# Mutating a nanobody against a PRD domain-containing protein

The target is a PRD domain-containing protein from Loigolactobacillus rennini: MTNDDIMASPDIKKMIADAKYPSRTKQVFNFTLIEMKKKQLRPTHTQLLVLANHLSEMVTRSNEHQQLTAVDPKLFDQVSRSAMEIAEKVTNKIGDLAESEKYVLSIHFEAAKQKA

The starting nanobody, numbered sequentially along its chain: QVQLVESGGGLVQAEGSLRLSCLVSGDVKMPLAIGWYRQAPGKQREFVARILLEILTIYADSVRGRFTISKDNSKKTLYLQMGSLQPEDTAVYYCRLDSVGFYWGQGTQVTVSS

A model of the two together, with the target as the first chain:
Amino acid sequence: MTNDDIMASPDIKKMIADAKYPSRTKQVFNFTLIEMKKKQLRPTHTQLLVLANHLSEMVTRSNEHQQLTAVDPKLFDQVSRSAMEIAEKVTNKIGDLAESEKYVLSIHFEAAKQKA
Amino acid sequence: QVQLVESGGGLVQAEGSLRLSCLVSGDVKMPLAIGWYRQAPGKQREFVARILLEILTIYADSVRGRFTISKDNSKKTLYLQMGSLQPEDTAVYYCRLDSVGFYWGQGTQVTVSS
């Protein structure tokens, strides 16, 4: 399944259209798909829907200058370096986000990496 | 106030099975993780299994394939299904919730006899 096929999915299009900031959410989601493909991740359709929604929330927090609550980094000791690297790149692409965002986001990539 | 109450511990023979429950009460804001830890006599508390963001399930190597973590959101209950139990699984088992802060249950004793 190509990134174009994913972006054309009715469920994904609806999630993005319903986002508080659809244009920026679409841009960020497409960037995220490119980074996931570089690491050879194969997310399921359900994982993509959950990810798209989470990215829309991150974009909203960035645009509205909201800070995600701090998290215990030890919860993420089992997250692979590749999953954390994608999370860092995406969080930096969005910008103006709390440190906790990369940790929470990394779970989505780790789940896509591990067998469902 | 968030409270965690474990139940289902007891005495079981080796190779036996046991299901632990953890009832979550109170208003949980932004749940991140919920899981199980255990502490055997004279040892440090160790990780057993965890569900992160309703998405990722992680097991300690020592229990992989024998234990299954699950939750029932309608009952606000976390479960640990323990199979192929061995004496080294003897411990107090604790439920832990990570959200804005963190919460521990009081623990339930599991004793596996040979």

Every structure and outcome here is computed, and none comes from a binding measurement.

1. The first mutation is Ile58→Thr in the binder's CDR2 loop, where the isoleucine rests against target Gln78. Predicted binding is stronger, and this variant becomes the best design so far. Thr58 keeps the same contact. Threonine is branched like isoleucine but smaller and more polar, which may make it a better neighbor for a glutamine.

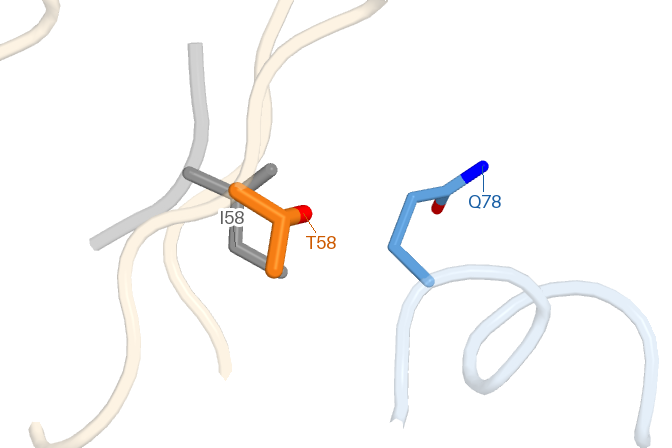
Ile58→Thr beside target Gln78, with the old side chain in gray, the new one in orange and target residues in blue. Throughout, dashed lines are the polar contacts of just the one model drawn; the text goes by what most predictions agree on, which may be fewer bonds.

2. With Thr58 in place, Leu32→Ile in CDR1 is paired with Leu52→Tyr in CDR2. Leu32 touches target Val71 and Leu75, and Leu52 touches target Ile107. The pair is predicted to destabilize the complex and is dropped. The nanobody shifts, leaving Ile32 just grazing target Val104 and Tyr52 without a steady partner. Binder Leu53 gains target Val104, but Thr58 loses target Gln78. The reshaped side chains may fit the hydrophobic surface poorly, though their effects can't be separated.

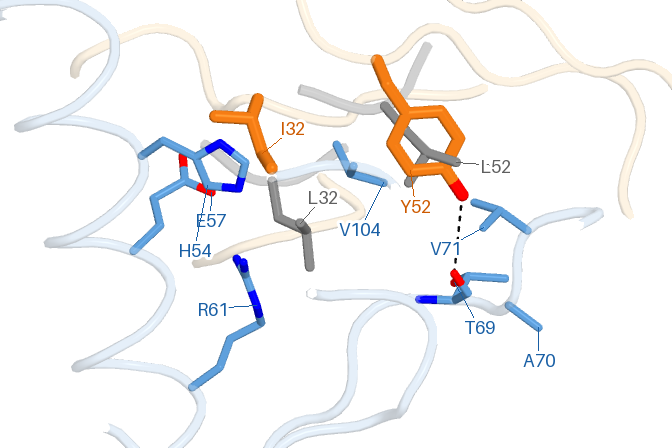
Leu32→Ile and Leu52→Tyr, with the old binder laid onto the new pose, among target residues including Val71 and Val104.

3. Leu52→Phe puts an aromatic ring in place of the leucine that meets target Ile107. Predicted binding is weaker, so the leucine stays. Phe52 reaches target Leu75 and Phe76 as well as Ile107. Binder Ile55 gains target Ala111, and binder Leu56 and Thr57 engage target Gln114, the latter through a backbone hydrogen bond. However, binder Ala33 loses target Leu75, which suggests that the ring makes its contacts at a neighbor's expense.

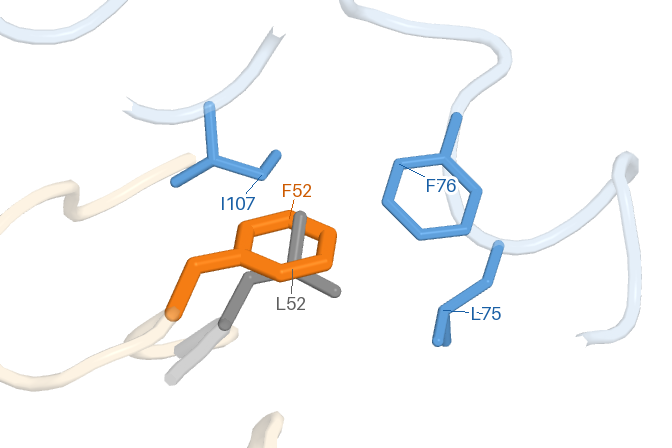
Leu52→Phe with target Leu75, Phe76 and Ile107.

4. Next come Ile55→Thr in CDR2 and Asp98→Ser in CDR3, at residues that lie against target Ile107 and Leu75, respectively. Predicted binding is far weaker, and the variant is discarded. It has no reliable placement on the target, so its contacts can't be read. Lost hydrophobic surface at 55, lost charge at 98, or both could be responsible.

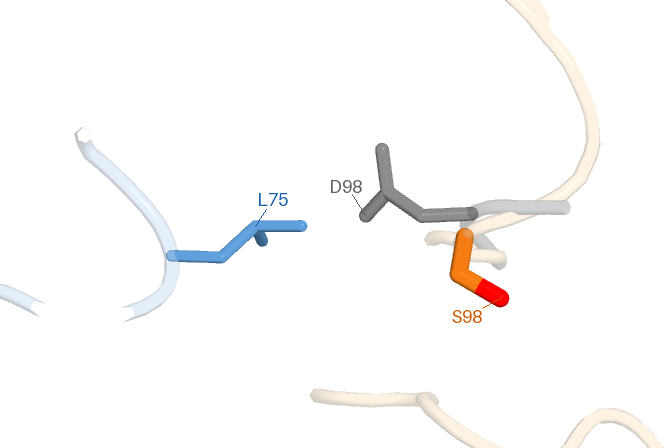
Asp98→Ser near target Leu75, with the variant laid onto the earlier design's pose.

5. This variant combines Leu32→Ile with Glu54→Asp. Leu32 contacts target Val71 and Leu75, while Glu54 in CDR2 has no lasting contact with the target. Predicted binding is essentially unchanged, and neither mutation is kept from this variant. Ile32 holds Val71 but lets go of Leu75, binder Leu53 picks up target Val104, and Asp54 remains unengaged. The lost and gained hydrophobic contacts may roughly cancel.

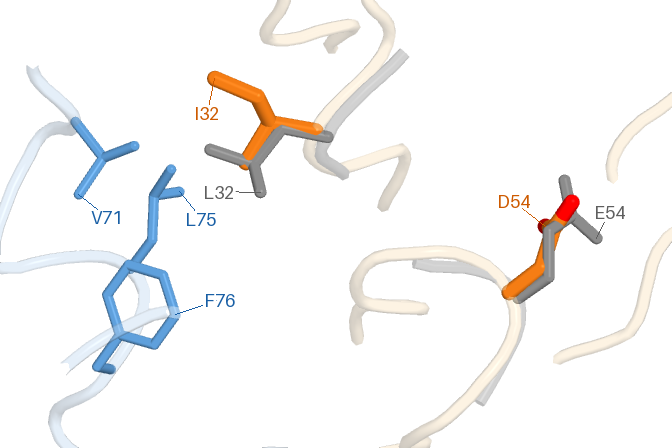
Leu32→Ile and Glu54→Asp, shown with target Val71, Leu75 and Phe76.

6. Here Leu32→Ile accompanies Leu52→Met, replacing the leucines that touch target Val71 and Leu75, and target Ile107, respectively. The combination is predicted to destabilize the complex and is set aside. Ile32 retains only Val71, while Met52 spreads across target Leu75, Phe76 and Ile107. Binder Met30 and Leu53 gain target Leu68 and Val104, but binder Ala33 loses Leu75 and Leu56 loses target Ala111. As with Phe52, a longer reach may disturb nearby packing, although Ile32 could contribute too.

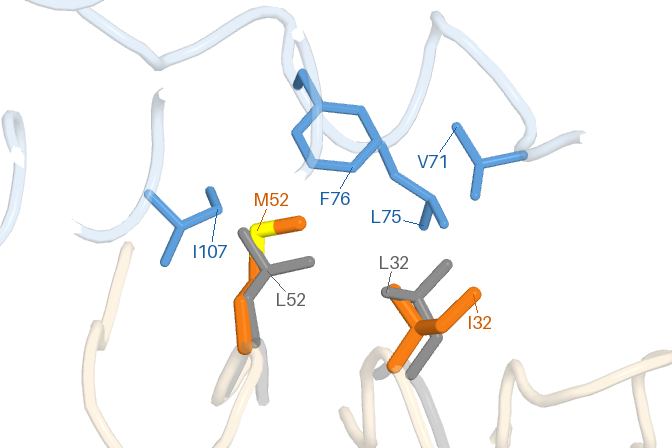
Leu32→Ile and Leu52→Met with target Val71, Leu75, Phe76 and Ile107.

7. Leu52→Ser shrinks the side chain on target Ile107, while Thr58→Ile restores the original residue beside target Gln78. The result is much weaker predicted binding, so Leu52 and Thr58 remain. No dependable arrangement of the complex emerges. The first variant suggests that returning to isoleucine has a cost, and a small polar serine may add to it by leaving Ile107 uncovered.

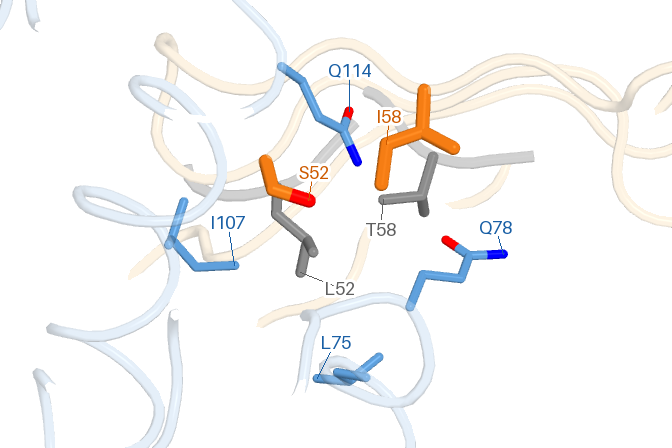
Thr58→Ile and Leu52→Ser with target Leu75, Gln78, Ile107 and Gln114.

8. Ile55→Leu moves the branch point of a side chain that leans on target Ile107. Predicted binding stays about level, and the best design so far keeps isoleucine. Leu55 touches target Val50 and His108 along with Ile107, yet the extra contacts bring no clear benefit. The two residues share a size and a hydrophobic character, which may be what matters here.

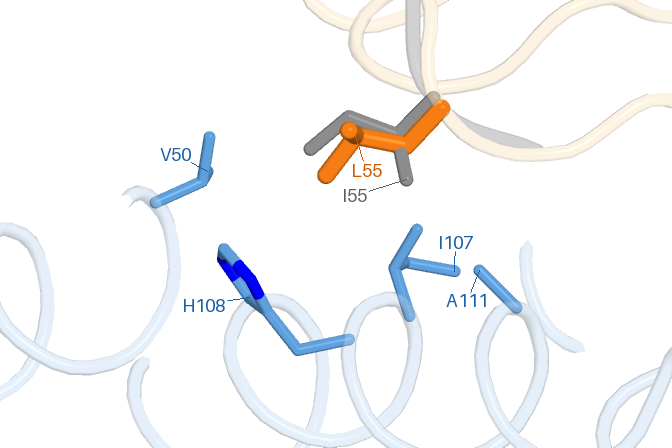
Ile55→Leu among target Val50, Ile107, His108 and Ala111.

9. Arg50→Val changes a CDR2 residue with several roles. The binder's arginine lies against target Leu75 and hydrogen bonds to both that residue's backbone and target Gln78. The mutation is predicted to destabilize the complex severely and is rejected. The position of the nanobody becomes uncertain. Valine is short and has no side-chain hydrogen bond donor, so it probably removes a polar anchor.

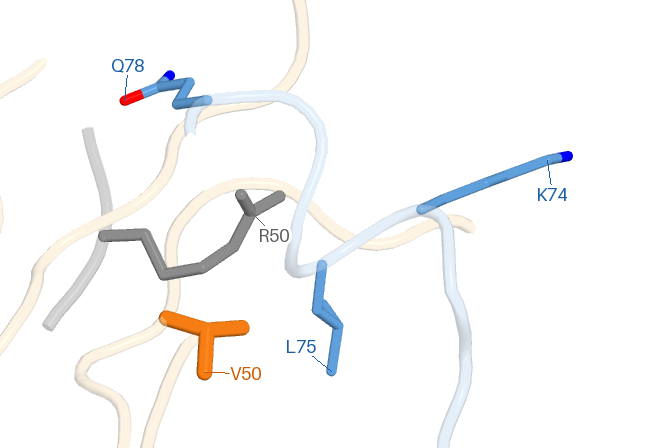
Arg50→Val with target Lys74, Leu75 and Gln78.

10. Two conservative CDR2 mutations come together, Glu54→Asp and Thr57→Ser. Glu54 has no steady target partner, and Thr57 only brushes target Gln114. Predicted binding is stronger, making this the best design so far, with Asp54, Ser57 and Thr58 all carried forward. Asp54 still makes no regular contact and Ser57 still only brushes Gln114, so the contacts don't explain the gain. A change in loop shape is possible, but neither mutation can be credited alone.

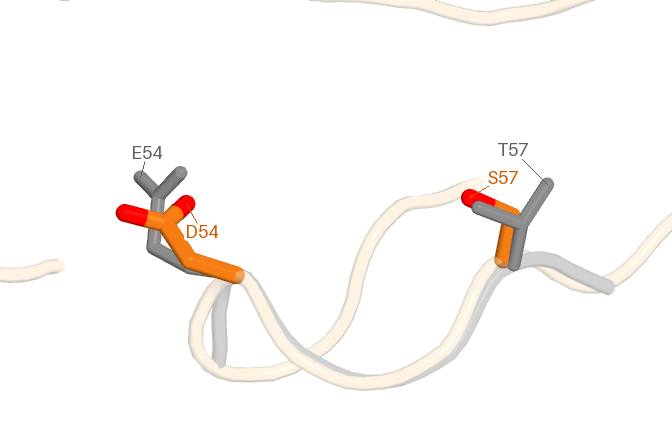
Thr57→Ser and Glu54→Asp, with no target residue close enough to be drawn.

11. On this updated design, Leu32→Ile is joined by Asp98→Gly. Leu32 now nestles against target Val71, Leu75 and Phe76, and Asp98 also meets Leu75. Predicted binding is far weaker, and both mutations are dropped. Ile32 keeps only Val71, and Gly98 makes just a glancing contact with Leu75. Loosening the hold on that target leucine from CDR1 and CDR3 at once is a plausible cause.

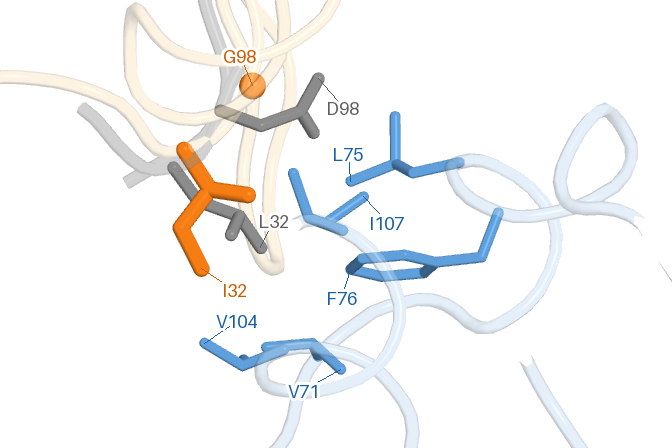
Leu32→Ile and Asp98→Gly with target Val71, Leu75, Phe76, Val104 and Ile107.

12. Leu32→Met changes the residue on target Val71, Leu75 and Phe76, and Thr58→Lys changes the one on target Gln78. Together they are predicted to destabilize the complex greatly, so neither is adopted. The model can't place this variant with any certainty. Both new side chains are longer and more flexible, and lysine adds a positive charge, so either might upset the fit.

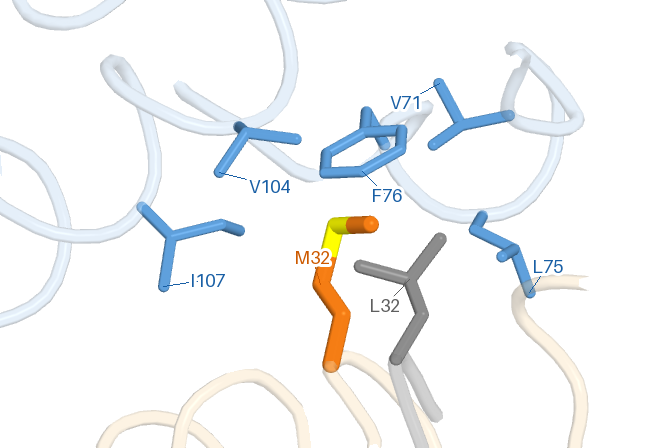
Leu32→Met with target Val71, Leu75, Phe76, Val104 and Ile107.

13. The next pair is Tyr59→Ser and Asp98→Leu. Tyr59 in CDR2 skims target Gln78, while Asp98 sits against target Leu75. Predicted binding is again much weaker, and the best design so far stands. There is no trustworthy bound structure to inspect. Leucine might seem a natural partner for Leu75, but any benefit appears to be outweighed by losing the aspartate, the tyrosine ring, or both.

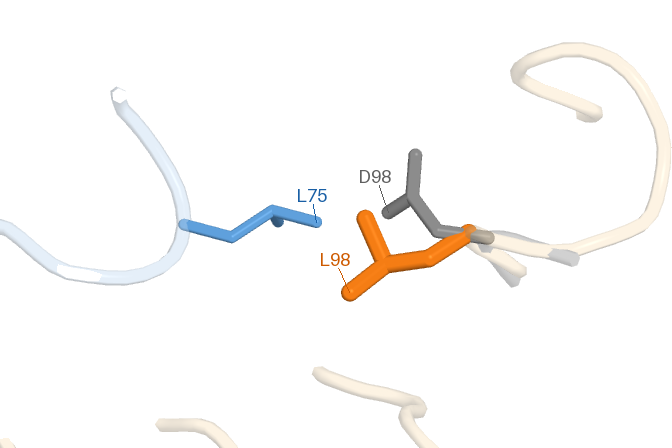
Asp98→Leu near target Leu75, with the variant laid onto the earlier design's pose.

14. Ile55→Tyr introduces a large ring with a hydroxyl where isoleucine contacts target Ile107. This is predicted to destabilize the complex substantially, and isoleucine is retained. Tyr55 touches target Ile107, His108 and Ala111, but the nanobody moves on the target. Since leucine is tolerated here, the likely problem is a ring too bulky for the original arrangement.

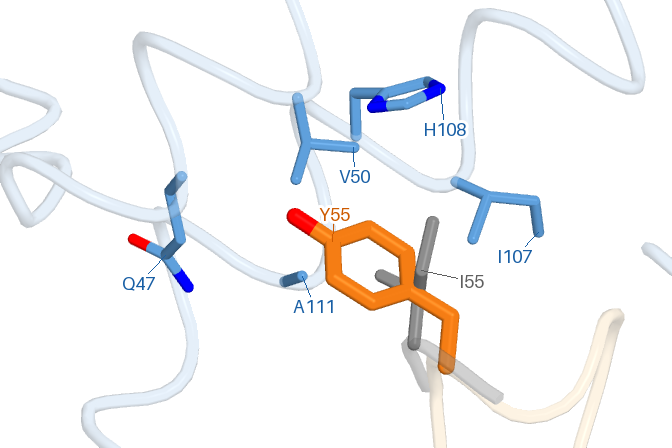
Ile55→Tyr among target Gln47, Val50, Ile107, His108 and Ala111.

15. Tyr59→Phe removes only the hydroxyl from a residue in faint contact with target Gln78. Predicted binding is weaker, so tyrosine stays. Phe59 has the same marginal contact, which leaves the result unexplained at the interface. The hydroxyl may help support the nanobody's own structure.

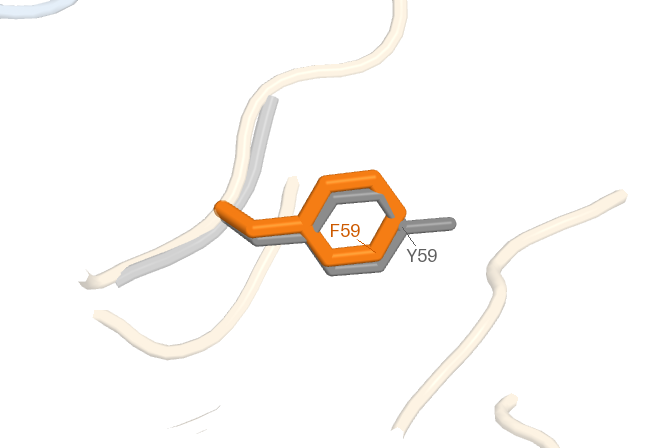
Tyr59→Phe, with no target residue near enough to be shown.

16. Asp98→Asn swaps a carboxylate for an amide of similar size next to target Leu75. The swap is predicted to destabilize the complex and isn't kept. Asn98 still touches Leu75, so the contacts offer no explanation. The negative charge may matter, perhaps in organizing CDR3. That would also fit the paired variants with serine, glycine or leucine here, all of which lack it.

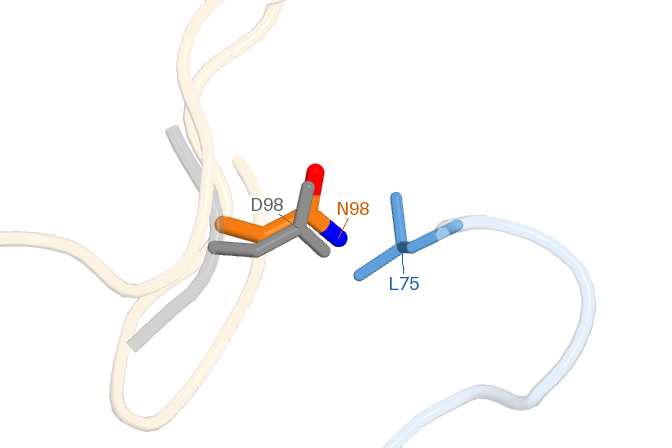
Asp98→Asn beside target Leu75.

17. Ile55→Gly removes the side chain that rests on target Ile107. Predicted binding becomes far weaker, and the mutation is discarded. The nanobody has no well-defined position on the target. Glycine offers no side-chain packing and may make the loop more flexible. Taken with the leucine and tyrosine results, this points to a need for a medium-sized aliphatic residue.

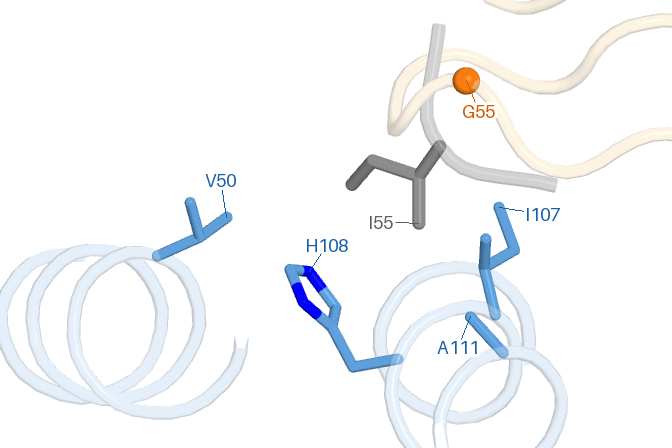
Ile55→Gly near target Val50, Ile107, His108 and Ala111, with the variant laid onto the earlier design's pose.

18. Leu52→Phe returns, now alongside Asp54 and Ser57, again replacing a leucine that touches target Ile107. Predicted binding is weaker in this setting too, and Leu52 remains. The ring spans target Leu75, Phe76 and Ile107, and binder Ile55 gains target His108. Meanwhile, binder Leu32 and Ala33 both lose Leu75, and binder Leu53 loses Ile107. Once more, phenylalanine seems to crowd out its neighbors.

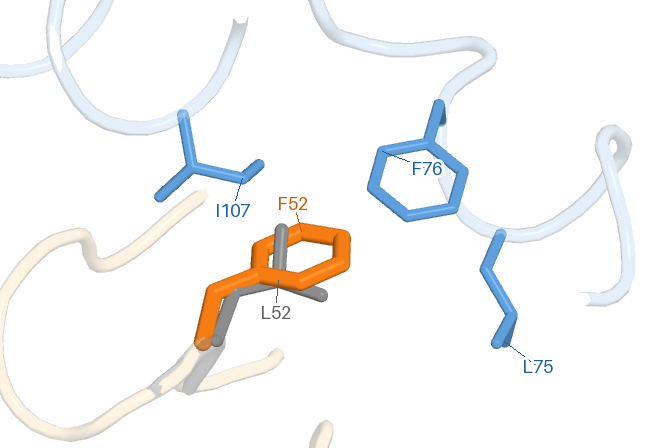
Leu52→Phe in the design carrying Asp54 and Ser57, with target Leu75, Phe76 and Ile107.

19. Leu32→Ser is combined with Leu53→Pro. Leu32 covers target Val71, Leu75 and Phe76, while Leu53 in CDR2 touches target Ile107. The pair is predicted to destabilize the complex and is left out. The nanobody adopts a different orientation, in which neither Ser32 nor Pro53 has a steady target contact. Serine gives up hydrophobic surface and proline constrains the backbone, and either could promote the rearrangement.

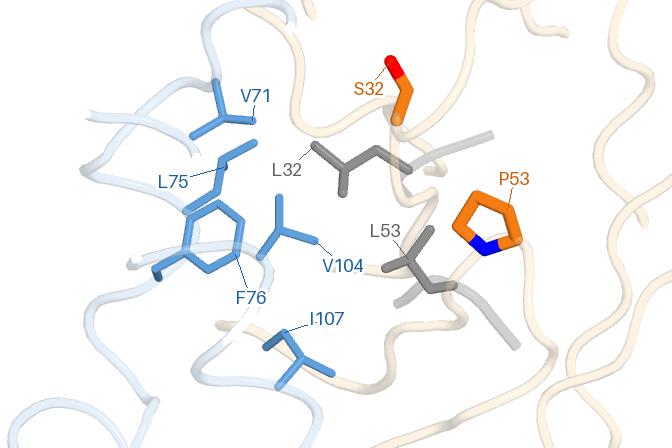
Leu32→Ser and Leu53→Pro with target Val71, Leu75, Phe76, Val104 and Ile107.

The best design overall is variant 10, which carries Glu54→Asp, Thr57→Ser and Ile58→Thr. Its predicted binding is far stronger than that of the starting nanobody, and its interface is modelled with confidence.

Its sequence is: QVQLVESGGGLVQAEGSLRLSCLVSGDVKMPLAIGWYRQAPGKQREFVARILLDILSTYADSVRGRFTISKDNSKKTLYLQMGSLQPEDTAVYYCRLDSVGFYWGQGTQVTVSS

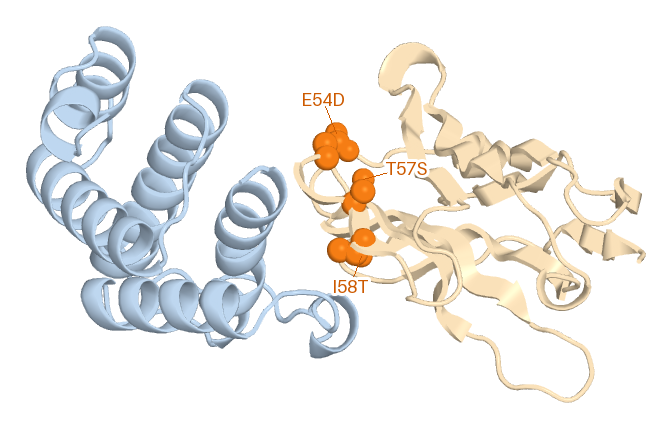
The whole final complex, with the target in pale blue, the binder in pale orange and the side chains that differ from the start as orange spheres.

The predictions favor a binder that covers two hydrophobic areas of this target with aliphatic side chains of modest size. Target Val71, Leu75 and Phe76 are met by binder Leu32, with Ala33, Arg50 and Asp98 also gathered around Leu75. Target Ile107 is surrounded by binder Leu52, Leu53, Ile55 and Leu56, the last extending to target Glu110 and Ala111. Leucine is the preferred residue among those tried at 52, and either isoleucine or leucine suits 55. Leucine is also the safest choice at 32 and 53, although those positions were only changed in pairs.

Polar residues matter as well. The predictions favor arginine at binder position 50 for its hydrogen bond to the backbone of target Leu75, and threonine at 58 beside target Gln78, which the binder's framework residue Phe47 also touches. They prefer aspartate at 98, tyrosine at 59 and the combination of Asp54 and Ser57, for reasons the contacts don't reveal.

The changes to avoid are aromatic rings at binder positions 52 and 55, removing the side chain at 55, and giving up Arg50 or the charge of Asp98. On this surface, the predictions favor side chains that fit alongside their neighbors over ones that simply touch more of the target.